The target was a bacterial 2Fe-2S ferredoxin-type domain-containing protein.

Target sequence: MSTTSTISVIVNGQKFDRTVEARLTLADFLREELDLTGTHLGCEHGVCGACTILFDGQAIRSCLMLAVQANGAEITTVEGLSSDGQLNSLQSAFRENHALQCGFCTPGMLITATAFLKDNPHPTEEQAREAISGNLCRCTGYVSIVNAVIQAGRSG

Starting minibinder: NIIEELYELVKKAEEPDEEKISKMIEKARKIIKKYPNREFREFLYILEGWKVNLKMMTDEDFRYSKNRLADEIRRIYDEIFQ

Computed backbone of the complex, before any changes:
Amino acid sequence: MSTTSTISVIVNGQKFDRTVEARLTLADFLREELDLTGTHLGCEHGVCGACTILFDGQAIRSCLMLAVQANGAEITTVEGLSSDGQLNSLQSAFRENHALQCGFCTPGMLITATAFLKDNPHPTEEQAREAISGNLCRCTGYVSIVNAVIQAGRSG
Amino acid sequence: NIIEELYELVKKAEEPDEEKISKMIEKARKIIKKYPNREFREFLYILEGWKVNLKMMTDEDFRYSKNRLADEIRRIYDEIFQ
Repeated sequence: MSTTSTISVIVNGQKFDRTVEARLTLADFLREELDLTGTHLGCEHGVCGACTILFDGQAIRSCLMLAVQANGAEITTVEGLSSDGQLNSLQSAFRENHALQCGFCTPGMLITATAFLKDNPHPTEEQAREAISGNLCRCTGYVSIVNAVIQAGRSG
Repeated sequence: NIIEELYELVKKAEEPDEEKISKMIEKARKIIKKYPNREFREFLYILEGWKVNLKMMTDEDFRYSKNRLADEIRRIYDEIFQ
């Protein structure tokens, strides 16, 4: 109570005003306060990438930020990549290339790839592989994800 | 046993269905409260990922994923209850 702060944040296009404890991580805020559970926690030390979100257009590890640091920011989580059952080009490429197998790593992978493609719209295989290498996935060999990223680059 | 109930729900699923996946998530949350095991938390995250990415999964990819998850649930159950 004595260490709380009121923040205003835009998440997936919607504004939220919340009073939060100063120690609350951004990942926990998204999951627990906003019920956006697509943001996953693996290592909680910034290594695995499962908590990756867009923060003011940049891919960041939400487990390494405090919710109070997001005041005034615009956040996109995996839930915000599509609307009403319409897949974007990257999500369609994931489906077509069978890039989602276990569900654990995919939300972070989608965000990482989204940020990467914005700056690299026609990536090579090597560029795509390097871009997603910071996100650990135990369920795929990365080939399907790399193919999906390349496909999404050609489409858009 | 609630772990067996989760196993059966996962094993019986033939297609990605939001209502059934939501039931699996509720069971996984209860399991984590009783058995605070890292692997059960990973199962919860997998189920949450299925829910948020539901439309990205073909029926065939879902069946592959759920069979792998069911195998992991059974493995952990056997480790706990022998």

Every structure and outcome described here came from computation, and none was measured.

## Candidate 1

We begin with Tyr45→Asp and Gly49→Arg, in the binder's third helix. Tyr45 lay against the target's Arg31, His40, Leu41 and Phe104, with a backbone hydrogen bond to His40, while Gly49 grazed target His40 and Gly103.

Relative to the starting design, the pair was predicted to weaken the association greatly. No reliable bound arrangement emerged. Losing the ring or crowding the space beside glycine could each have been responsible.

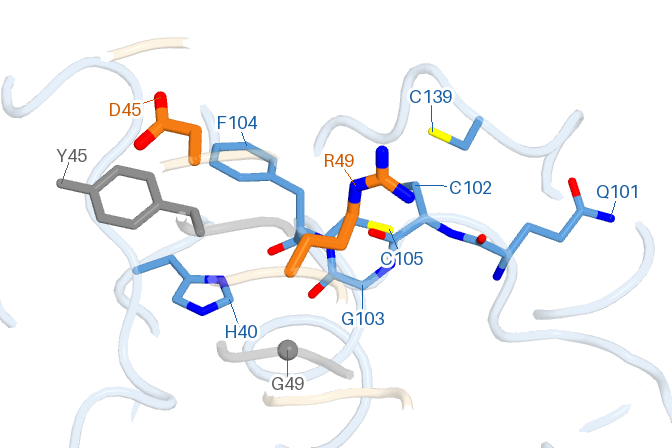
Tyr45→Asp and Gly49→Arg laid onto the starting pose near His40, Gly103 and Phe104, with old side chains gray, new ones orange and target residues blue. Only one of the repeated predictions is pictured each time, with dashes for its possible hydrogen bonds; only those that persist from model to model count as bonds in the text.

## Candidate 2

Next came Glu48→Met, Val52→Ile and Ser65→Asp. Glu48 formed a salt bridge with target Arg31 and touched Thr37, and Val52 rested on target Val78 and Glu79. In the fourth helix, Ser65 hydrogen-bonded to the backbone of target Gln101.

Predicted engagement fell sharply, and the binder could not be placed with confidence. Methionine cannot form a salt bridge, which may have mattered, but the swaps could not be separated.

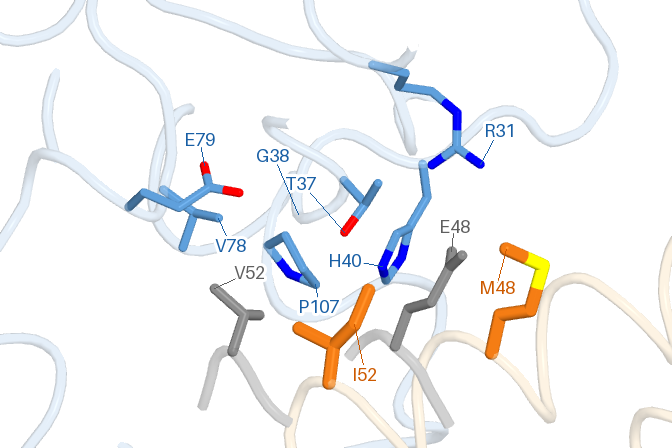
Val52→Ile and Glu48→Met beside target Arg31, Thr37, Val78 and Glu79.

## Candidate 3

This candidate combined Tyr45→His, at the ring lying against target His40 and Phe104, with Lys55→Glu. Lys55 touched target Gly85 and Leu87 and made a backbone hydrogen bond to Arg95.

The predicted change in binding was an increase, and this became the current lead. His45 kept the contacts with His40, Leu41 and Phe104 and added a hydrogen bond to the Leu41 backbone. Glu55 held on to Leu87 and Arg95. Nearby, binder Arg41 gained a salt bridge with target Glu44 and a hydrogen bond to the Gly42 backbone. A compact, polar ring may have suited this loop better, though the credit belonged to the pair.

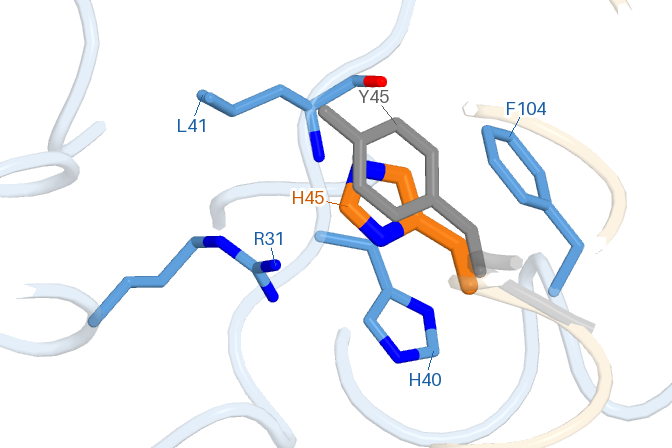
Tyr45→His among target Arg31, His40, Leu41 and Phe104.

## Candidate 4

Now consider Arg41→Lys, His45→Arg and Asn53→Thr. Arg41 and His45 held the target loop running from His40 to Glu44, and Asn53 leaned on target Leu100.

Put simply, this binder was expected to stick less tightly than the current lead. Lys41 found no lasting partner, Thr53 touched Thr106 instead, and binder Arg68 let go of target Cys139. Arg45 lost Leu41 and sat close to target Arg31, so repulsion between positive charges may have contributed.

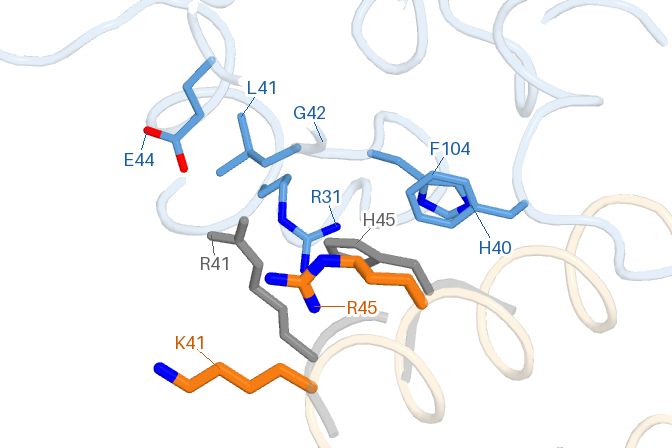
His45→Arg and Arg41→Lys near target Arg31, His40, Gly42 and Glu44.

## Candidate 5

Here the swaps were His45→Val, Asp61→His and Ser65→Tyr. His45 bonded to target His40 and Leu41. In the fourth helix, Asp61 touched and hydrogen-bonded to target His98, and Ser65 bonded to the Gln101 backbone.

The variant was predicted to be a far weaker binder than the current lead. It had no dependable pose, so the cause stayed open, although each swap had altered a hydrogen-bonding position.

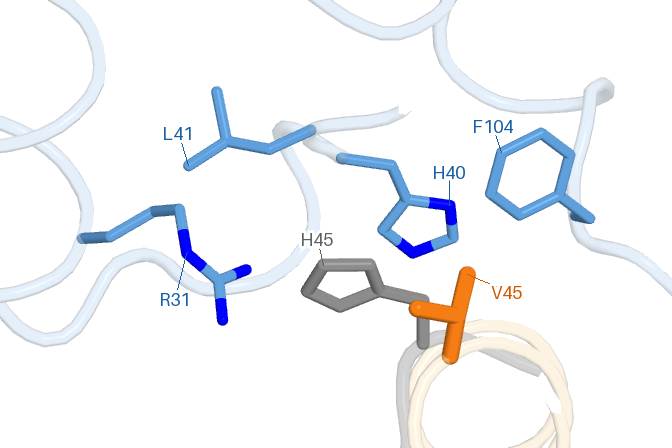
His45→Val with target Arg31, His40, Leu41 and Phe104.

## Candidate 6

His45→Lys was tried alone, replacing the ring that sat against target His40, Leu41 and Phe104.

By prediction, this was a much poorer binder, again without a convincing placement. A flexible, positive chain was presumably a poor substitute for a flat ring so near target Arg31.

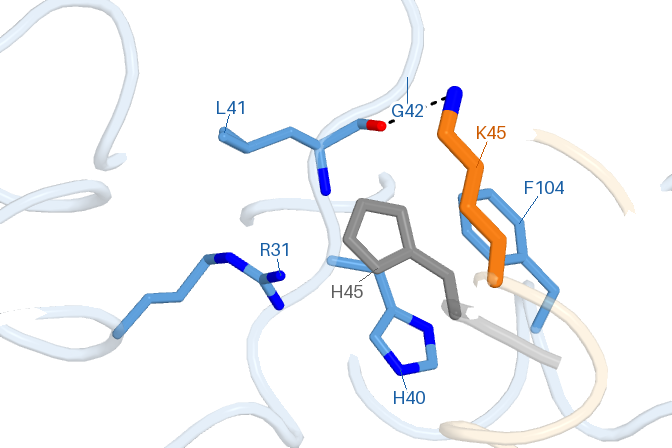
His45→Lys near target Arg31, His40, Leu41 and Phe104.

## Candidate 7

We turn to Arg41→Gln, Glu42→Asp and Asn53→Ser. Arg41 paired with target Glu44, Glu42 had a salt bridge to target Arg138, and Asn53 touched target Leu100.

Relative to the current lead, the predicted association was essentially unaltered, and the swaps were not kept. Gln41 only brushed Arg31, Asp42 brushed Phe104 and Arg138, and Ser53 brushed Leu100 and Thr106. Binder Val52 picked up target Gly38. Apparently those salt bridges were dispensable here, unless gains and losses cancelled.

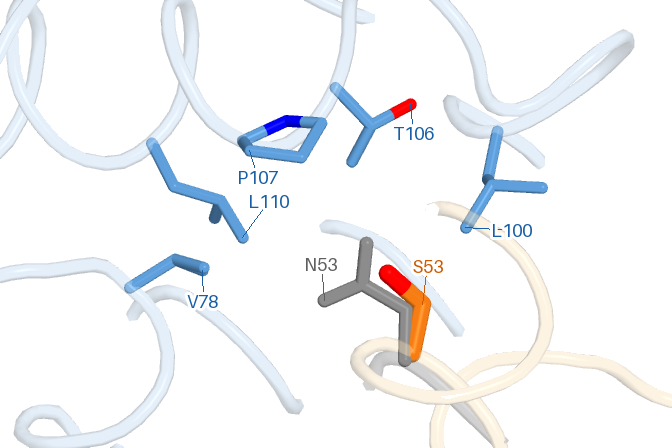
Asn53→Ser beside target Leu100, Thr106 and Pro107.

## Candidate 8

The next set was Phe40→Leu, Met57→Tyr and Tyr64→Lys. Binder Phe40 had no regular target contact, and Tyr64 rested on target Gln101. Met57, in the loop after the third helix, touched target Leu100 and made a backbone hydrogen bond to Arg95.

Modelled engagement improved, making this the current lead. Tyr57 kept methionine's contacts and also hydrogen-bonded to the backbone at Gln101 and Cys102, while Leu40 and Lys64 made no persistent contact. Binder His45 gained a hydrogen bond to target Arg31 and binder Ile46 met Cys102, although Asn53 and Arg68 lost contacts. Tyrosine's ability to both pack and bond was a plausible explanation, but it was not tested alone.

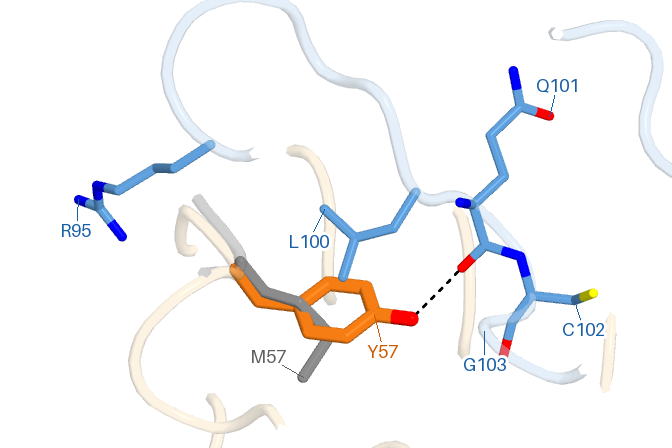
Met57→Tyr with target Arg95, Leu100, Gln101 and Cys102.

## Candidate 9

His45→Ser came next. The histidine now hydrogen-bonded to target Arg31, His40 and Leu41 and lay against Phe104.

The computed change in binding was a large decrease. Ser45 kept His40 and Phe104 but lost Arg31 and Leu41. Binder Arg41 also released target Gly42 and Glu44, and binder Glu42 slipped off Phe104. Serine was probably too short to span the site.

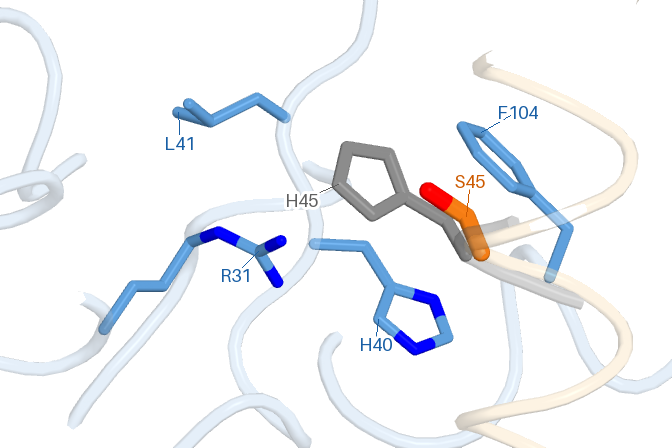
His45→Ser among target Arg31, His40, Leu41 and Phe104.

## Candidate 10

Along the third helix came Glu48→Ile, Val52→Thr and Glu55→Asp. Glu48 paired with target Arg31, Val52 sat on target Val78 and Glu79, and Glu55 touched target Leu87.

In plain terms, the binder was predicted to hold on far less tightly. Ile48 and Thr52 both contacted His40 in place of the old partners, and Asp55 kept only the backbone bond to Arg95. Binder Asn53 gained contacts while Arg41 lost its own. This suggested that the helix had settled differently, with no single swap clearly responsible.

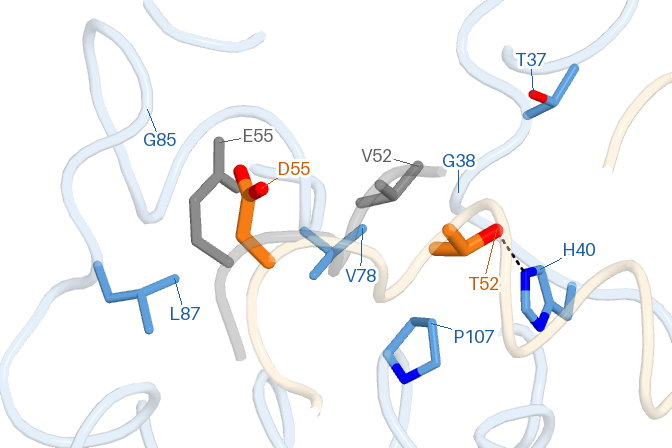
Val52→Thr and Glu55→Asp near target Gly38, His40, Val78 and Leu87.

## Candidate 11

His45→Tyr restored the original residue where histidine bonded to target Arg31, His40 and Leu41.

This variant came out as a much weaker predicted binder than the current lead. Tyr45 touched the same neighbours and kept the backbone bond to His40, but lacked the hydrogen bonds to Arg31 and Leu41. Binder Arg41 again lost its partners. A ring alone was evidently insufficient, and histidine's size and nitrogen placement probably mattered.

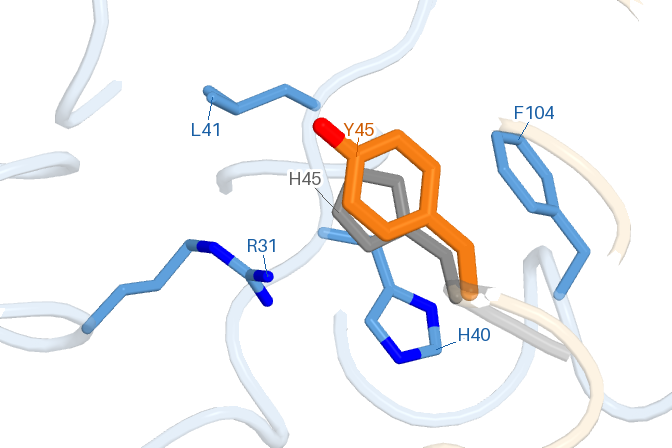
His45→Tyr against target Arg31, His40, Leu41 and Phe104.

## Candidate 12

Now take Arg29→Asn, Glu42→Phe and Leu44→Ile. Arg29, in the second helix, skimmed target Asp35 and Thr37, and binder Leu44 skimmed target Arg31. Glu42 touched target Phe104 and paired with Arg138.

The prediction pointed to a poorer binder. Asn29 and Ile44 had no stable contacts, and Phe42 kept Phe104 without the salt bridge. That bridge had seemed dispensable earlier, so other losses may have counted: binder Ile46 left Phe104, and Arg41 lost its bond to target Gly42.

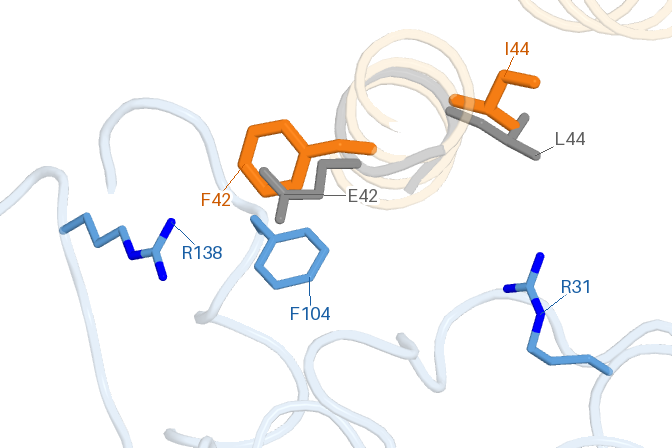
Glu42→Phe and Leu44→Ile near target Arg31, Phe104 and Arg138.

## Candidate 13

Here His45→Tyr was joined by Ile46→Glu. His45 bonded to target Arg31 and Leu41, and Ile46 nestled against target Cys102 and Phe104.

Against the current lead, the pair was predicted to weaken the association severely. Tyr45 again lacked those hydrogen bonds. Glu46 kept Phe104, lost Cys102 and bonded to the Gly103 backbone. Since tyrosine alone had caused a large drop, we could say only that glutamate did not rescue it.

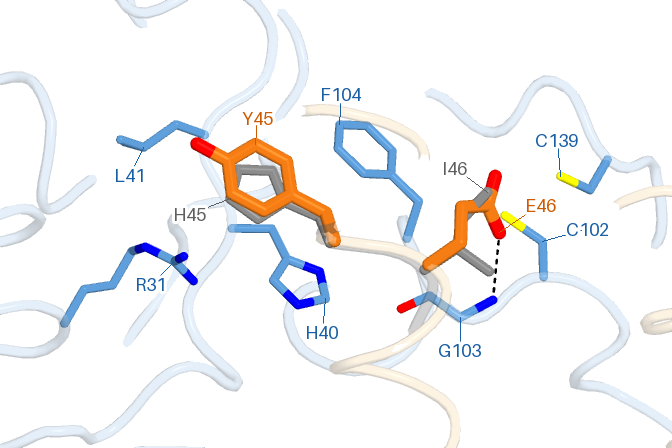
His45→Tyr and Ile46→Glu with target His40, Cys102, Gly103 and Phe104.

## Candidate 14

In the fourth helix came Ser65→Lys and Arg68→Glu. Both old residues hydrogen-bonded to target Gln101, the serine to its backbone.

Computed engagement was greatly reduced. Lys65 lay against Gln101 and Cys102 without a hydrogen bond, Glu68 made no sustained contact, and binder Tyr57 lost its bond to Cys102. This stretch of the target seemed to prefer well-placed hydrogen-bond donors to added bulk.

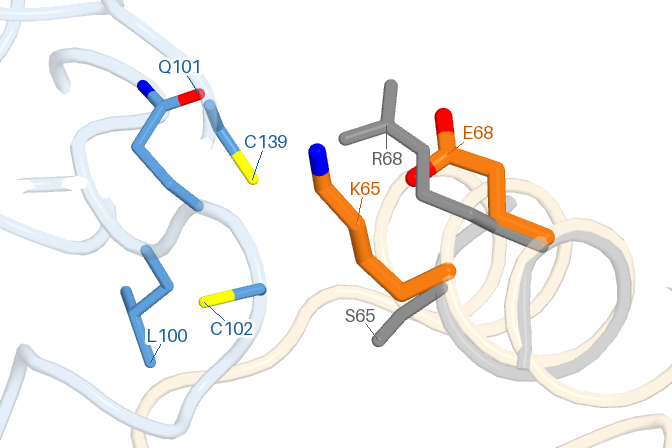
Ser65→Lys and Arg68→Glu near target Gln101, Cys102 and Cys139.

## Candidate 15

Glu48→Leu singled out the residue that formed a salt bridge with target Arg31 and touched Thr37.

The predicted result was a steep decrease in binding. Leu48 made only glancing contact with Arg31, Thr37 and His40, and binder His45 lost its bond to Arg31. The negative charge probably mattered, consistent with the poor predictions for candidates carrying methionine or isoleucine here.

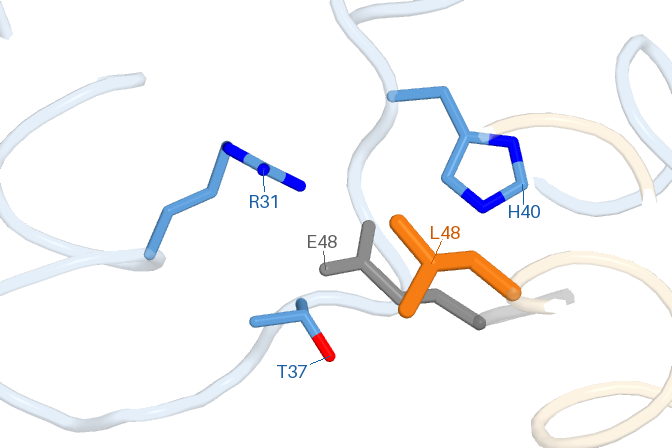
Glu48→Leu beside target Arg31, Thr37 and His40.

## Candidate 16

We move to His45→Thr and Asp61→Leu. His45 bonded to target Arg31, His40 and Leu41, and Asp61 to target His98.

Simply put, the modelled grip was far looser than the current lead's. Thr45 still touched His40 and Phe104, and Leu61 still touched His98, but neither made hydrogen bonds. Binder Arg41 lost its partners too. Given the serine result, position 45 alone might have explained the drop.

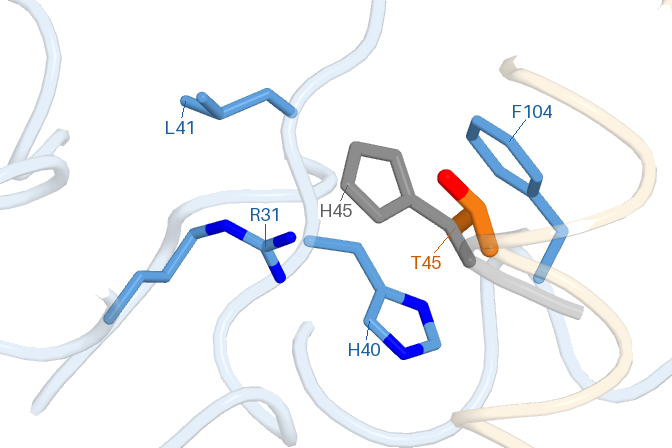
His45→Thr with target Arg31, His40, Leu41 and Phe104.

## Candidate 17

Gly49→Asn added a side chain where the third helix only grazed target His40.

The variant was no different from the current lead in predicted binding, and it was set aside. Asn49 settled against Gly103, while binder His45 lost its bond to Arg31 and binder Trp50 and Tyr57 lost theirs to the Cys102 backbone. The new packing may have offset those losses, or those bonds may have contributed little.

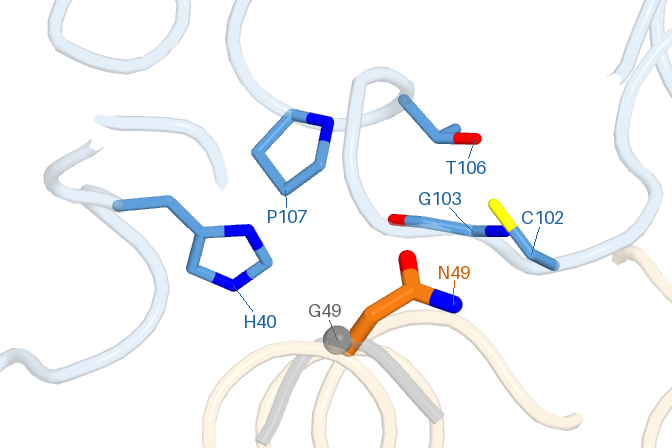
Gly49→Asn near target His40, Cys102 and Gly103.

## Candidate 18

Asn53→Met changed a third-helix residue that by now only lightly touched target Val78, Leu100, Thr106, Pro107 and Leu110.

By prediction, this was a better binder, and it became the current lead. Met53 packed against Val78, Thr106 and Pro107, although binder Trp50 lost its bond to target Cys102. The longer, nonpolar chain probably filled a largely hydrophobic patch that asparagine, serine and threonine were less able to reach.

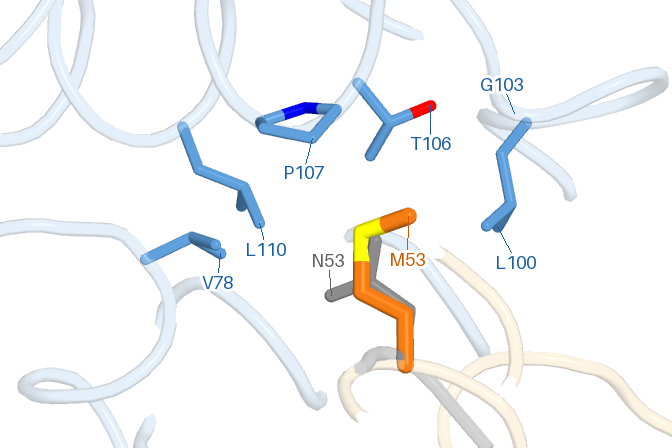
Asn53→Met among target Val78, Leu100, Thr106, Pro107 and Leu110.

## What the predictions favored

Candidate 18 was the best overall, with a confidently modelled interface and far better predicted binding than the start. It carried Phe40→Leu, Tyr45→His, Asn53→Met, Lys55→Glu, Met57→Tyr and Tyr64→Lys.

Final sequence: NIIEELYELVKKAEEPDEEKISKMIEKARKIIKKYPNRELREFLHILEGWKVMLEMYTDEDFRKSKNRLADEIRRIYDEIFQ

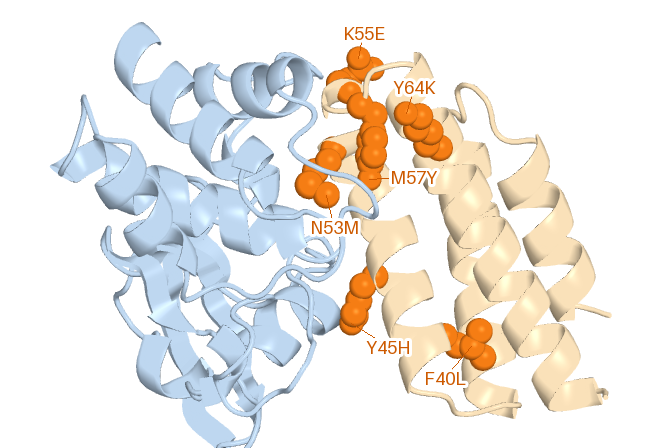
The whole final complex, with the target pale blue, the binder pale orange and the side chains changed from the start as orange spheres.

So what did this target want? The predictions most clearly favored histidine at binder position 45, against target His40, Leu41 and Phe104, and glutamate at 48, opposite target Arg31. They also favored methionine at 53, on the patch formed by target Val78, Thr106 and Pro107.

Other preferences were less certain. Binder Ile46 and Val52 supplied nonpolar packing, as did the never-varied Met56 against target Leu87, Phe94, Leu100 and Leu110. Binder Tyr57, Asp61, Ser65 and Arg68 supplied hydrogen bonds along the target loop from His98 to Cys102, but were only changed alongside other residues. Positions 41, 42 and 49 tolerated some modest swaps.

The predictions argued against small, positively charged or larger aromatic replacements for His45, against nonpolar residues at 48, and, more tentatively, against bulk or negative charge in place of Ser65 and Arg68.